The starting design is a nanobody modelled with all three CDR loops and part of its framework lying across the β-sheet of small ribosomal subunit protein bS6 from Desulfovibrionales.

Target: MVNKYEALLLFHPEVGTDGRRETLDKFAGVINSQGGQIVEEDDWGKRTLAYPIQKVTRGHYVRLEFALEGTAVTELERRIRITDGIMKFLTVKLADNFEPQAEEAA

Starting nanobody: QVQLVESGGGLVQAGGSLRLSCAASGYTDSIFVMGWYRQAPGKERELVAGIYVPGGRPYYADSVKGRFTISRDNAKNTVYLQMNSLKPEDTAVYYCAANLSYENNGYYWGQGTQVTVSS

The two are predicted to dock like this:
């Protein structure tokens, strides 16, 4: 069953625009390959961190909203966890069994 | 170390309202998210609502959008959950949760507060 999720990604400030785009495209590719889709991508920009992470006090936040099978979310999280340049991420499930096609079945 | 103390749970009739509070103490500077999860007997703990401390942006489980509102008082490190139009399906133990800036999947949890919605 496809669920709806939100992930917030915190990139190291030294990861430039091209590096962030490449990384985000890679994650979107993983999501799409598993039958999911990106619903929304919000770039929150570079911000001062209230608490230092890896001795860095600034980071670049990007929010993704996506639909994905629950079994595939664990693999996506694993991929994110091993990606250099991402200092923190948080994934939350917004809805169970979220799939527009399920409501239109005839 | 972060400590979370919930209050405001109780018994209410369907259609009613409750307001939950959660006060954080300890090393609160590292809090990245504060929010609420709930767990009914025999079910998994599930998201209700959260609020990102940087920027104050809320997010909600779809099942409560439009009925529940989360807010935060920055000066008091306290989050509130206003629950309106309550349904029997909202019956659960509600847990305050805090995710810290240096954690990916770790949460500190409060003790939980029972919300019971009678028909």
């Amino acid at each position: 069953m496809v669920n709806k999720y939100e992930a917030l990604l915190l990139f190291h400030p030294e990861v430039g625009t091209d590096g962030r785009r490449e990384t985000l495209d890679k994650f979107a590719g993983v999501i799409n390959s598993q039958g999911g889709q990106i619903v929304e991508e919000d770039d929150w920009g570079k911000r001062t961190l209230a608490y230092p992470i890896q001795k860095v006090t600034r980071g670049h936040y990007v929010r993704l909203e996506f639909a994905l099978e629950g079994t595939a979310v664990t693999e996506l999280e694993r991929r994110i966890r091993i990606t250099d340049g991402i200092m923190k991420f948080l994934t939350v499930k917004l809805a169970d069994n979220f799939e527009p096609q399920a409501e239109e079945a005839a | 170390q972060v400590q979370l103390v919930e209050s405001g749970g109780g018994l209410v009739q369907a259609g009613g309202s409750l307001r939950l509070s959660c006060a954080a103490s300890g090393y609160t500077d590292s809090i990245f998210v504060m929010g609420w999860y709930r767990q009914a007997p025999g079910k998994e703990r599930e998201l209700v609502a959260g609020i990102y401390v940087p920027g104050g942006r809320p997010y909600y489980a779809d099942s409560v959008k439009g009925r529940f509102t989360i807010s935060r008082d920055n000066a008091k490190n306290t989050v509130y959950l206003q629950m309106n139009s309550l349904k029997p399906e909202d019956t659960a133990v509600y847990y305050c949760a805090a995710n810290l800036s240096y954690e990916n999947n770790g949460y500190y949890w409060g003790q939980g507060t029972q919300v019971t919605v009678s028909s």

Numbering runs sequentially along each chain and follows no antibody scheme. Every structure and outcome here is a computed prediction, and none comes from an experiment.

In CDR1, Phe32 rests against the target's Leu8, Tyr61 and Lys88. In CDR2, Tyr52 hydrogen bonds to the target's Glu6. CDR3 makes several hydrogen bonds to the target's Lys88 and Phe89 and reaches a loop bearing Tyr51 and Ile53, while framework Asp62 forms a salt bridge with the target's Lys4. This design is the initial incumbent, meaning the best so far, on which each new design is built.

Once p.Asn99Asp and p.Tyr102Asp are made in CDR3, the binder is predicted to grip far more loosely than the incumbent. Asn99 hydrogen bonds to the target's Lys88 and lies against Leu90, and Tyr102 leans on the target's Tyr51. The variant has no reliable placement. Aspartate might seem a good partner for lysine, but burying a charge beside leucine could be costly, and an aromatic contact is given up too.

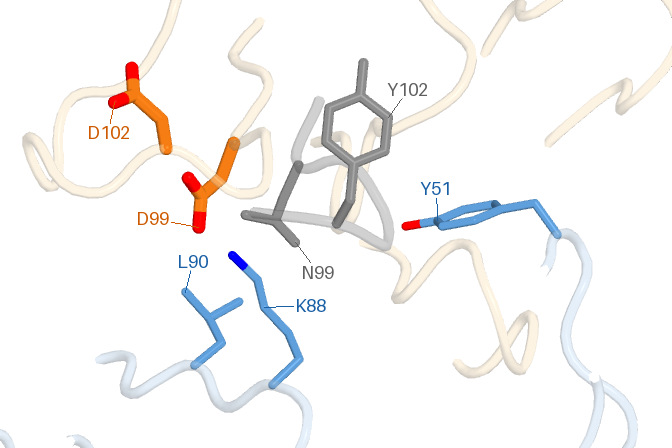
The substitutions p.Asn99Asp and p.Tyr102Asp near the target's Tyr51, Lys88 and Leu90, with old side chains gray, new ones orange and target residues blue. Here and below, any dashes link polar atoms that lie close in one sampled model; a bond that most other predictions lack is treated as absent in the text.

In silico, p.Glu103Tyr with p.Asn104Tyr should lower affinity sharply. Glu103 loses its backbone hydrogen bond to the target's Lys88, Asn104 loses its bond to the Phe89 backbone, and neither tyrosine finds a lasting partner. The binder's Ile31 gains a backbone bond to the target's Tyr51, but Tyr102 leaves that ring. Two bulky aromatics probably reshape this stretch of CDR3.

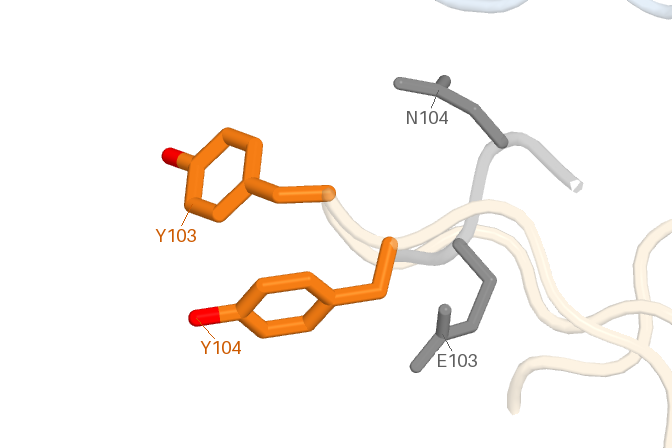
The substitutions p.Glu103Tyr and p.Asn104Tyr, with the old binder laid onto the new pose and no target residue near enough to draw.

Our model estimates that combining p.Pro54Ala, p.Ser101Ala and p.Tyr102Gly diminishes binding. Ala54 in CDR2 remains at the fringe, and Ala101 keeps serine's contacts with the target's Tyr51 and Ile53. Gly102, however, has no side chain to offer Tyr51, and the binder's Asn104 lets go of the target's Phe89. A floppier CDR3 is a plausible cause, though the three effects cannot be separated.

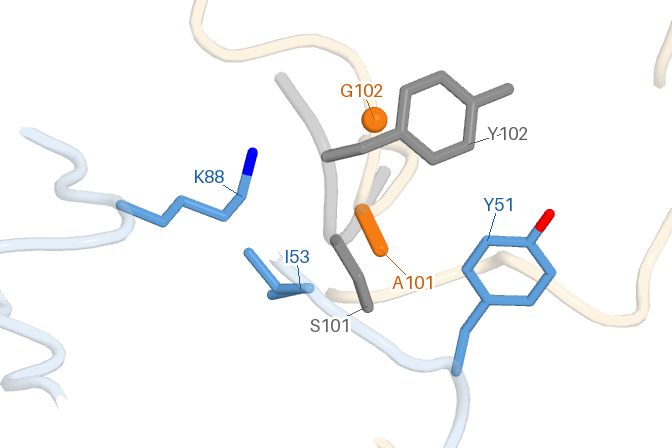
The substitutions p.Ser101Ala and p.Tyr102Gly beside the target's Tyr51, Ile53 and Lys88.

With p.Phe32Tyr and p.Tyr102Lys, the predicted grip is much looser, and no convincing complex emerges. Phe32 sits among the target's Leu8, Tyr61 and Lys88, where an added hydroxyl may lack room or a partner. Lysine at 102 also replaces the flat ring that meets the target's Tyr51.

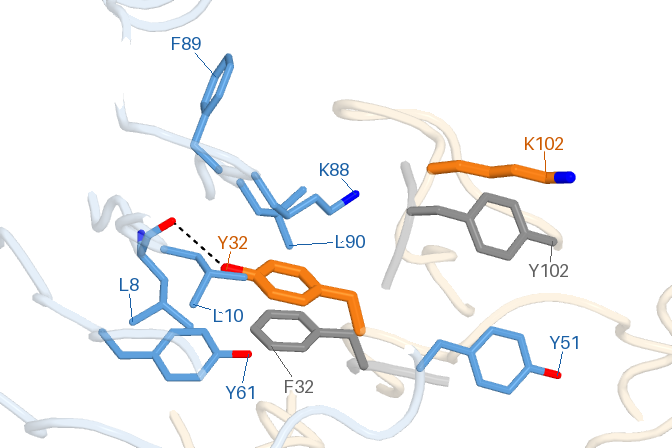
The substitutions p.Phe32Tyr and p.Tyr102Lys, with target residues including Leu8, Tyr51, Tyr61 and Lys88.

In silico, p.Asn99Phe plus p.Glu103Trp should cut affinity heavily, leaving the pose uncertain. Both original residues hydrogen bond to the target's Lys88. Phenylalanine might suit the target's nearby Leu90, but it cannot reproduce the asparagine side chain's bonding, and two large rings may crowd the loop.

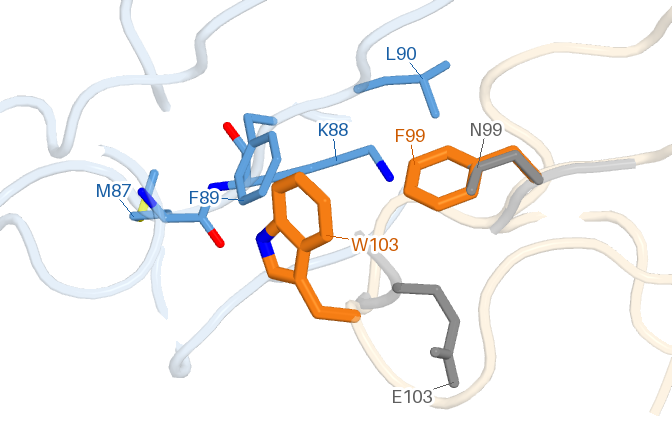
The substitutions p.Asn99Phe and p.Glu103Trp laid onto the earlier pose, near the target's Lys88, Phe89 and Leu90.

For p.Asp29Gly with p.Tyr102Gly, our model estimates a large loss of binding and cannot settle on a pose. Asp29 in CDR1 only grazes the target's Ala50 and Tyr51, while Tyr102 makes firmer contact with Tyr51. Glycines strip both side chains away and may make both loops costlier to hold in shape.

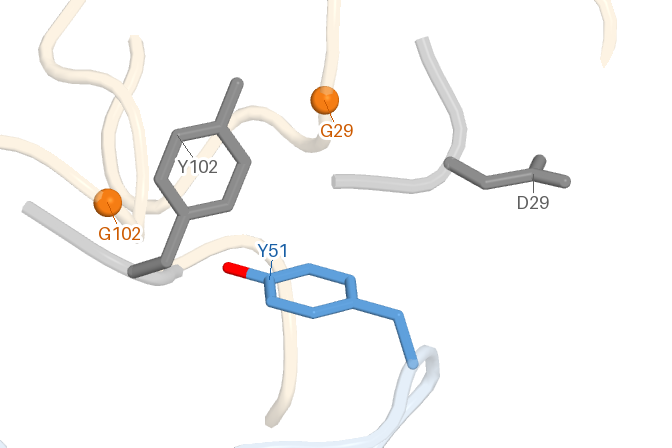
The substitutions p.Asp29Gly and p.Tyr102Gly around the target's Tyr51.

Once p.Tyr52Val and p.Asn104Met are in, the binder is expected to hold far more weakly, with no dependable docking. Tyr52 does two jobs, hydrogen bonding to the target's Glu6 and covering Leu8 and Trp44. Valine has neither the hydroxyl nor the reach, and methionine is a poor substitute for Asn104's bond to the target's Phe89 backbone.

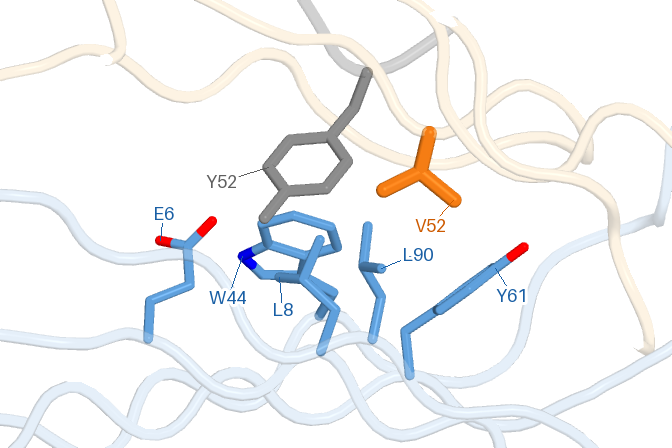
The substitution p.Tyr52Val among target residues including Glu6, Leu8 and Trp44.

The pair p.Asn99Met and p.Asn104Lys should greatly reduce affinity in silico, and its placement is unresolved. Two compact amides, bonded to the target's Lys88 and Phe89 respectively, become long, flexible chains. The new lysine also brings positive charge toward the target's Arg81 and Lys88, which may add repulsion.

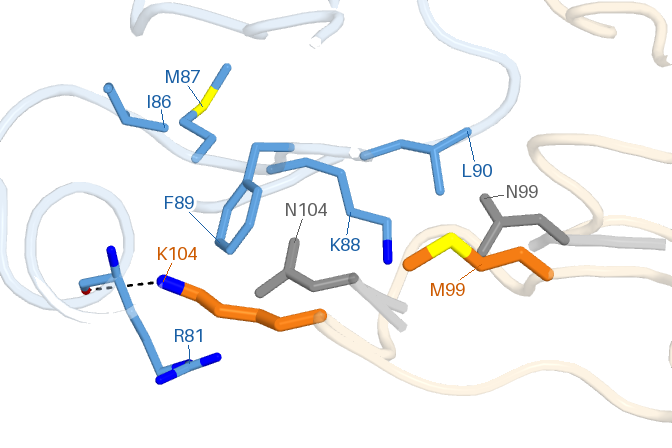
The substitutions p.Asn99Met and p.Asn104Lys near the target's Arg81, Lys88, Phe89 and Leu90.

Our model estimates that p.Tyr52His with p.Tyr59His weakens binding severely, and it gives no trustworthy pose. These CDR2 tyrosines lie on the sheet, Tyr52 over the target's Glu6, Leu8 and Trp44 and Tyr59 on Val92. Histidine is aromatic but shorter and more polar, so it probably covers this surface less well.

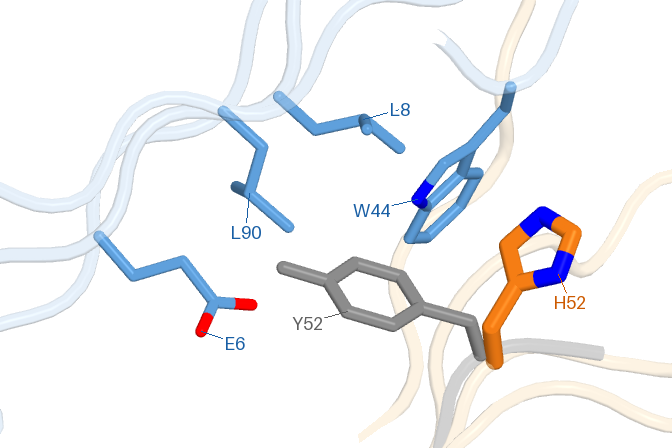
The substitution p.Tyr52His laid onto the earlier pose, with the target's Glu6, Leu8, Trp44 and Leu90.

Make p.Tyr59Leu, p.Asn104Glu and p.Tyr107His together, and the predicted hold is far weaker than the incumbent's. Originally Tyr59 meets the target's Val92, Asn104 bonds to Phe89, and Tyr107 in CDR3 skims Leu90 and Val92. The variant cannot be placed with confidence. Leucine keeps position 59 hydrophobic but may lack the ring's breadth, though either companion could be responsible.

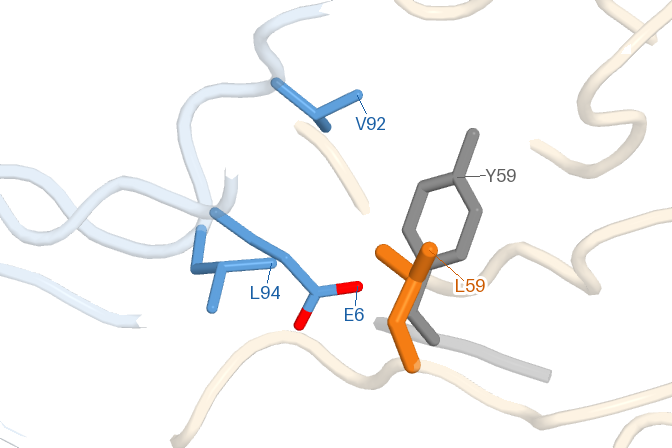
The substitution p.Tyr59Leu near the target's Glu6, Val92 and Leu94.

In silico, p.Asp29Gln and p.Arg57Pro should lower affinity. Gln29 stays peripheral, and Pro57 in CDR2 still contacts the target's Trp44, as arginine does. The damage appears elsewhere: the binder's Ser30, Tyr52 and Ser101 lose contact with the target's Tyr51, Trp44 and Ile53, respectively, although Ile31 gains a backbone bond to Tyr51. Proline's constrained backbone may shift how the binder sits.

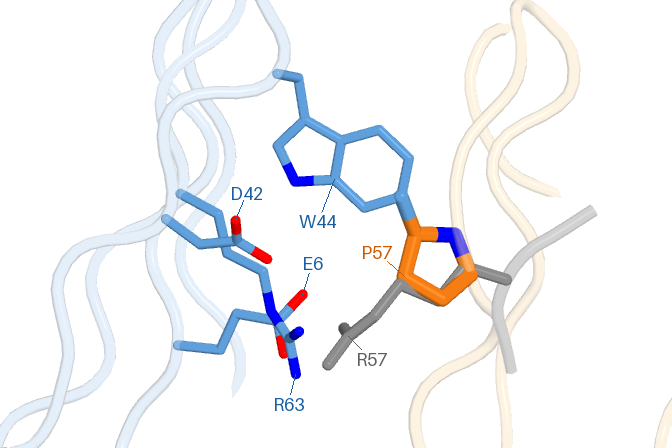
The substitution p.Arg57Pro near the target's Glu6, Asp42, Trp44 and Arg63.

With p.Phe32Ile and p.Asn105Val, our model estimates much poorer binding and no clear pose. Asn105 in CDR3 only brushes the target's Phe89, so suspicion falls more on Phe32. Branched isoleucine probably cannot span the target's Leu8, Tyr61 and Lys88 as a flat ring does. Together with the earlier tyrosine variant, this hints at a site particular about shape.

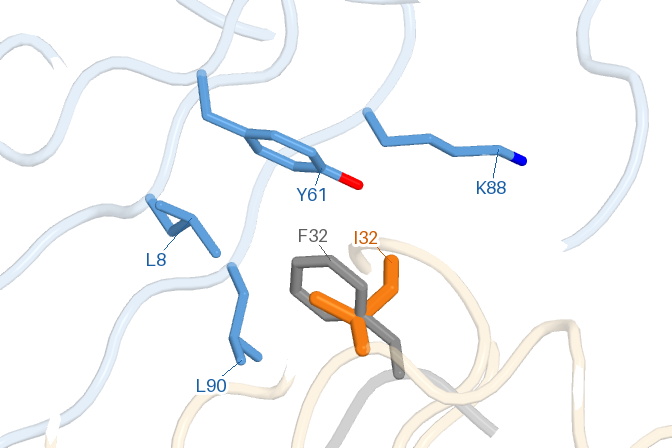
The substitution p.Phe32Ile among the target's Leu8, Tyr61, Lys88 and Leu90.

After p.Asn99Ala and p.Asn105Asp, the binder is predicted to grip far more loosely, and its position is in doubt. Alanine removes the amide that bonds to the target's Lys88, while aspartate replaces a marginal contact with Phe89. Acidic, aromatic, flexible and small replacements for Asn99 all appear in much weaker designs, suggesting that the amide matters, although none is tested alone.

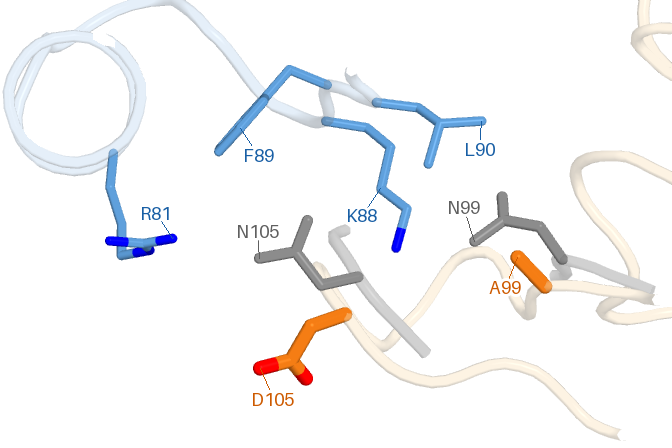
The substitutions p.Asn99Ala and p.Asn105Asp near the target's Arg81, Lys88, Phe89 and Leu90.

In silico, p.Tyr59Arg with p.Leu100Ile should reduce affinity steeply, with no credible complex. Arginine puts a charge where Tyr59 covers the target's nonpolar Val92. Leu100 bonds to the target's Lys88 through its backbone, and a β-branched isoleucine could disturb that geometry despite being chemically similar.

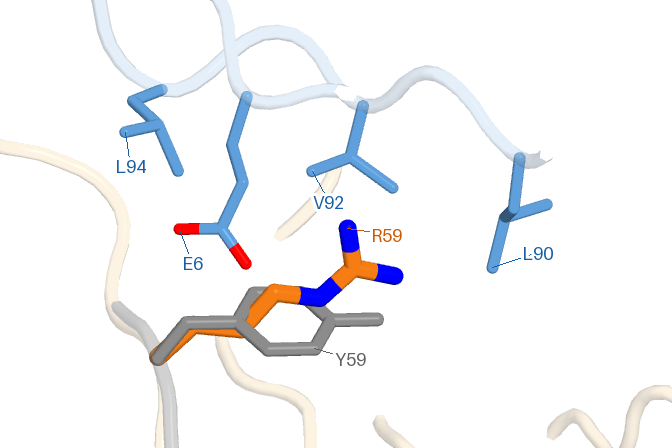
The substitution p.Tyr59Arg laid onto the earlier pose, near the target's Glu6, Leu90, Val92 and Leu94.

Our model estimates that p.Gly55Pro, p.Ser101Leu and p.Asn105Glu together boost binding. Gly55 in CDR2 hardly reaches the target's Arg47, whereas proline sits against both Arg47 and Trp44, and neighbouring Pro54 gains contact with the target's Ala50. Leu101 keeps serine's partners, the target's Tyr51 and Ile53, but offers them more nonpolar surface. Glu105 lies against the target's Phe89 and forms a salt bridge with Arg81 on a helix, while the binder's Asn104 gives up Phe89. Any of the three could contribute, and all carry forward in the new incumbent.

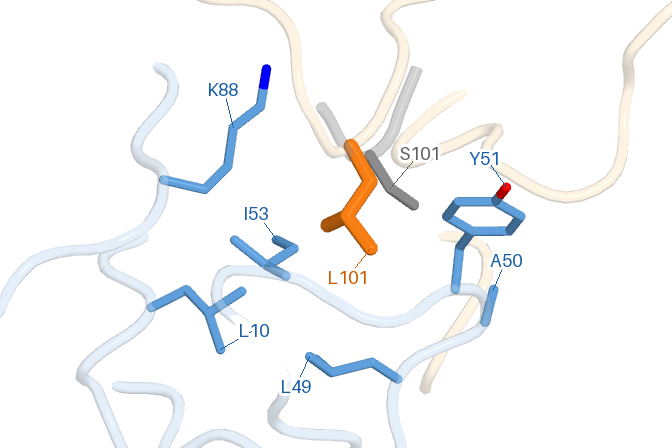
The substitution p.Ser101Leu among target residues including Leu10, Tyr51, Ile53 and Lys88.

Once p.Leu100Thr and p.Glu105Arg are added, the predicted grip is far looser than this new incumbent's, and the pose becomes unreliable. Arginine replaces the acid paired with the target's Arg81, so attraction probably turns into repulsion. Threonine, β-branched like isoleucine, may also strain the backbone that bonds to the target's Lys88.

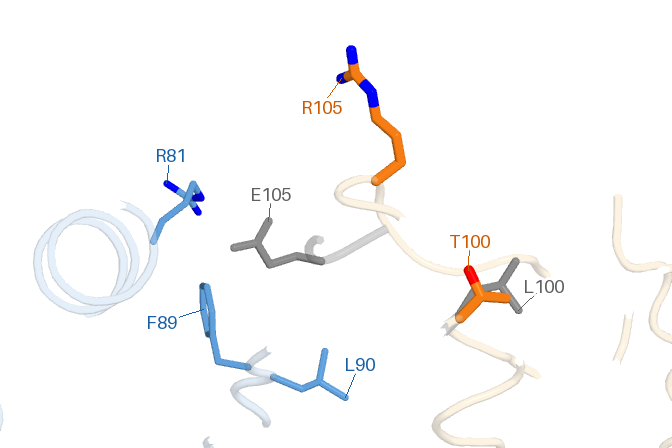
The substitutions p.Leu100Thr and p.Glu105Arg laid onto the earlier pose, near the target's Arg81, Phe89 and Leu90.

In silico, p.Pro54Ala with p.Arg57Lys should raise affinity. Ala54 keeps proline's contact with the target's Ala50, and Lys57 still lies on the target's Trp44, close to the like charge of Arg47. The binder's Pro55 gains contact with the target's Tyr61, perhaps because the loop settles more easily without consecutive prolines, but the contacts explain little else. The same alanine appears in an earlier, weaker design, so its company may matter. Both substitutions join the incumbent.

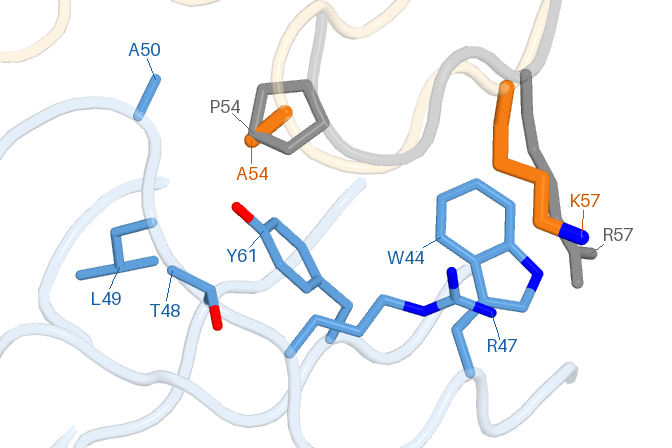
The substitutions p.Pro54Ala and p.Arg57Lys with target residues including Trp44, Arg47, Ala50 and Tyr61.

For p.Tyr52Phe, p.Leu100Phe and p.Asn104Asp, our model estimates a large drop in binding. Phe52 still covers the target's Leu8 and Trp44 but loses Glu6, having no hydroxyl to bond with it. Phe100 retains the backbone bond to the target's Lys88, whereas Asp104 loses the one that Asn104 makes to Lys88 in the incumbent. The binder's Phe32 gains contact with the target's Leu8, but the lost hydrogen bonds may outweigh that.

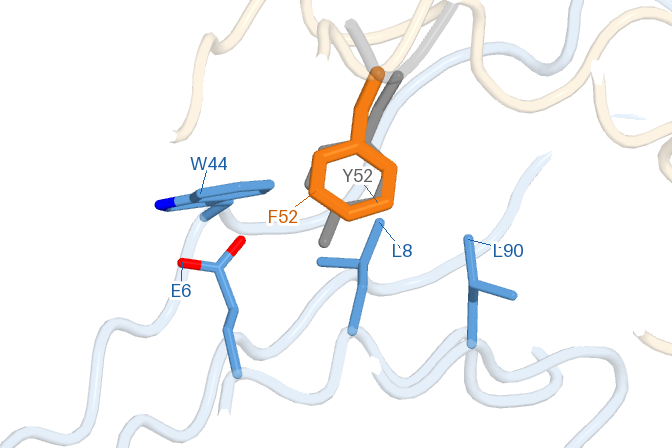
The substitution p.Tyr52Phe beside the target's Glu6, Leu8, Trp44 and Leu90.

With p.Ser30Gly and p.Val33Ala in CDR1, the binder is predicted to grip more tightly than the incumbent. Position 30 only skims the target's Tyr51 before and after, and Ala33 largely withdraws from the target's Leu90. Meanwhile the binder's Phe32 gains contact with the target's Leu8 and Tyr61, and Asn99 with Leu90, though Tyr59 leaves Glu6. Smaller side chains may let their neighbours settle closer to the sheet. Both substitutions are kept.

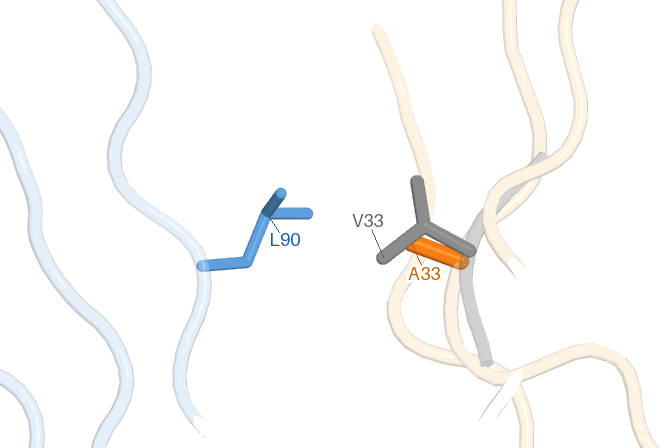
The substitution p.Val33Ala beside the target's Leu90.

That design is the best overall, with a confidently modelled interface and far stronger predicted binding than the start. It carries p.Ser30Gly, p.Val33Ala, p.Pro54Ala, p.Gly55Pro, p.Arg57Lys, p.Ser101Leu and p.Asn105Glu.

Final nanobody: QVQLVESGGGLVQAGGSLRLSCAASGYTDGIFAMGWYRQAPGKERELVAGIYVAPGKPYYADSVKGRFTISRDNAKNTVYLQMNSLKPEDTAVYYCAANLLYENEGYYWGQGTQVTVSS

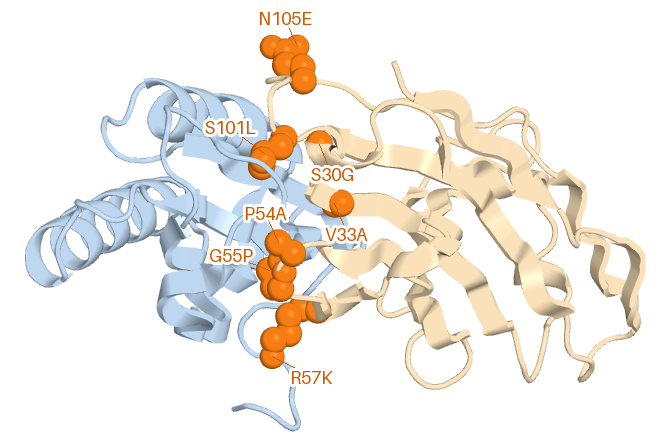
The whole final complex, with the target pale blue, the binder pale orange and side chains that differ from the start as orange spheres.

The predictions favor a binder that covers the target's sheet with aromatic rings and fastens them with well-placed hydrogen bonds. That means phenylalanine at 32 over the target's Leu8, Tyr61, Lys88 and Leu90, tyrosine at 52 with its hydroxyl on Glu6, and tyrosine at 59 on Val92. The target's Lys88 is the main polar anchor, met by the binder's Asn99 and the backbones of Leu100 and Glu103. Framework Asp62, never varied, pairs with the target's Lys4 and the Leu94 backbone.

Around that core, the favored designs have leucine at 101 against the target's Tyr51 and Ile53, proline at 55 against Trp44 and Tyr61, lysine at 57, and small residues at 30, 33 and 54. Glutamate at 105 is favored too, although its salt bridge to the target's Arg81 is not among the final design's main contacts. Since every substitution arrives with others, these are preferences for combinations. The predictions argue against altering the binder's core aromatics or Asn99, reversing the charge at 105, or replacing Leu100 and residues 102 to 104, which may shape CDR3 even where their side chains touch little of the target.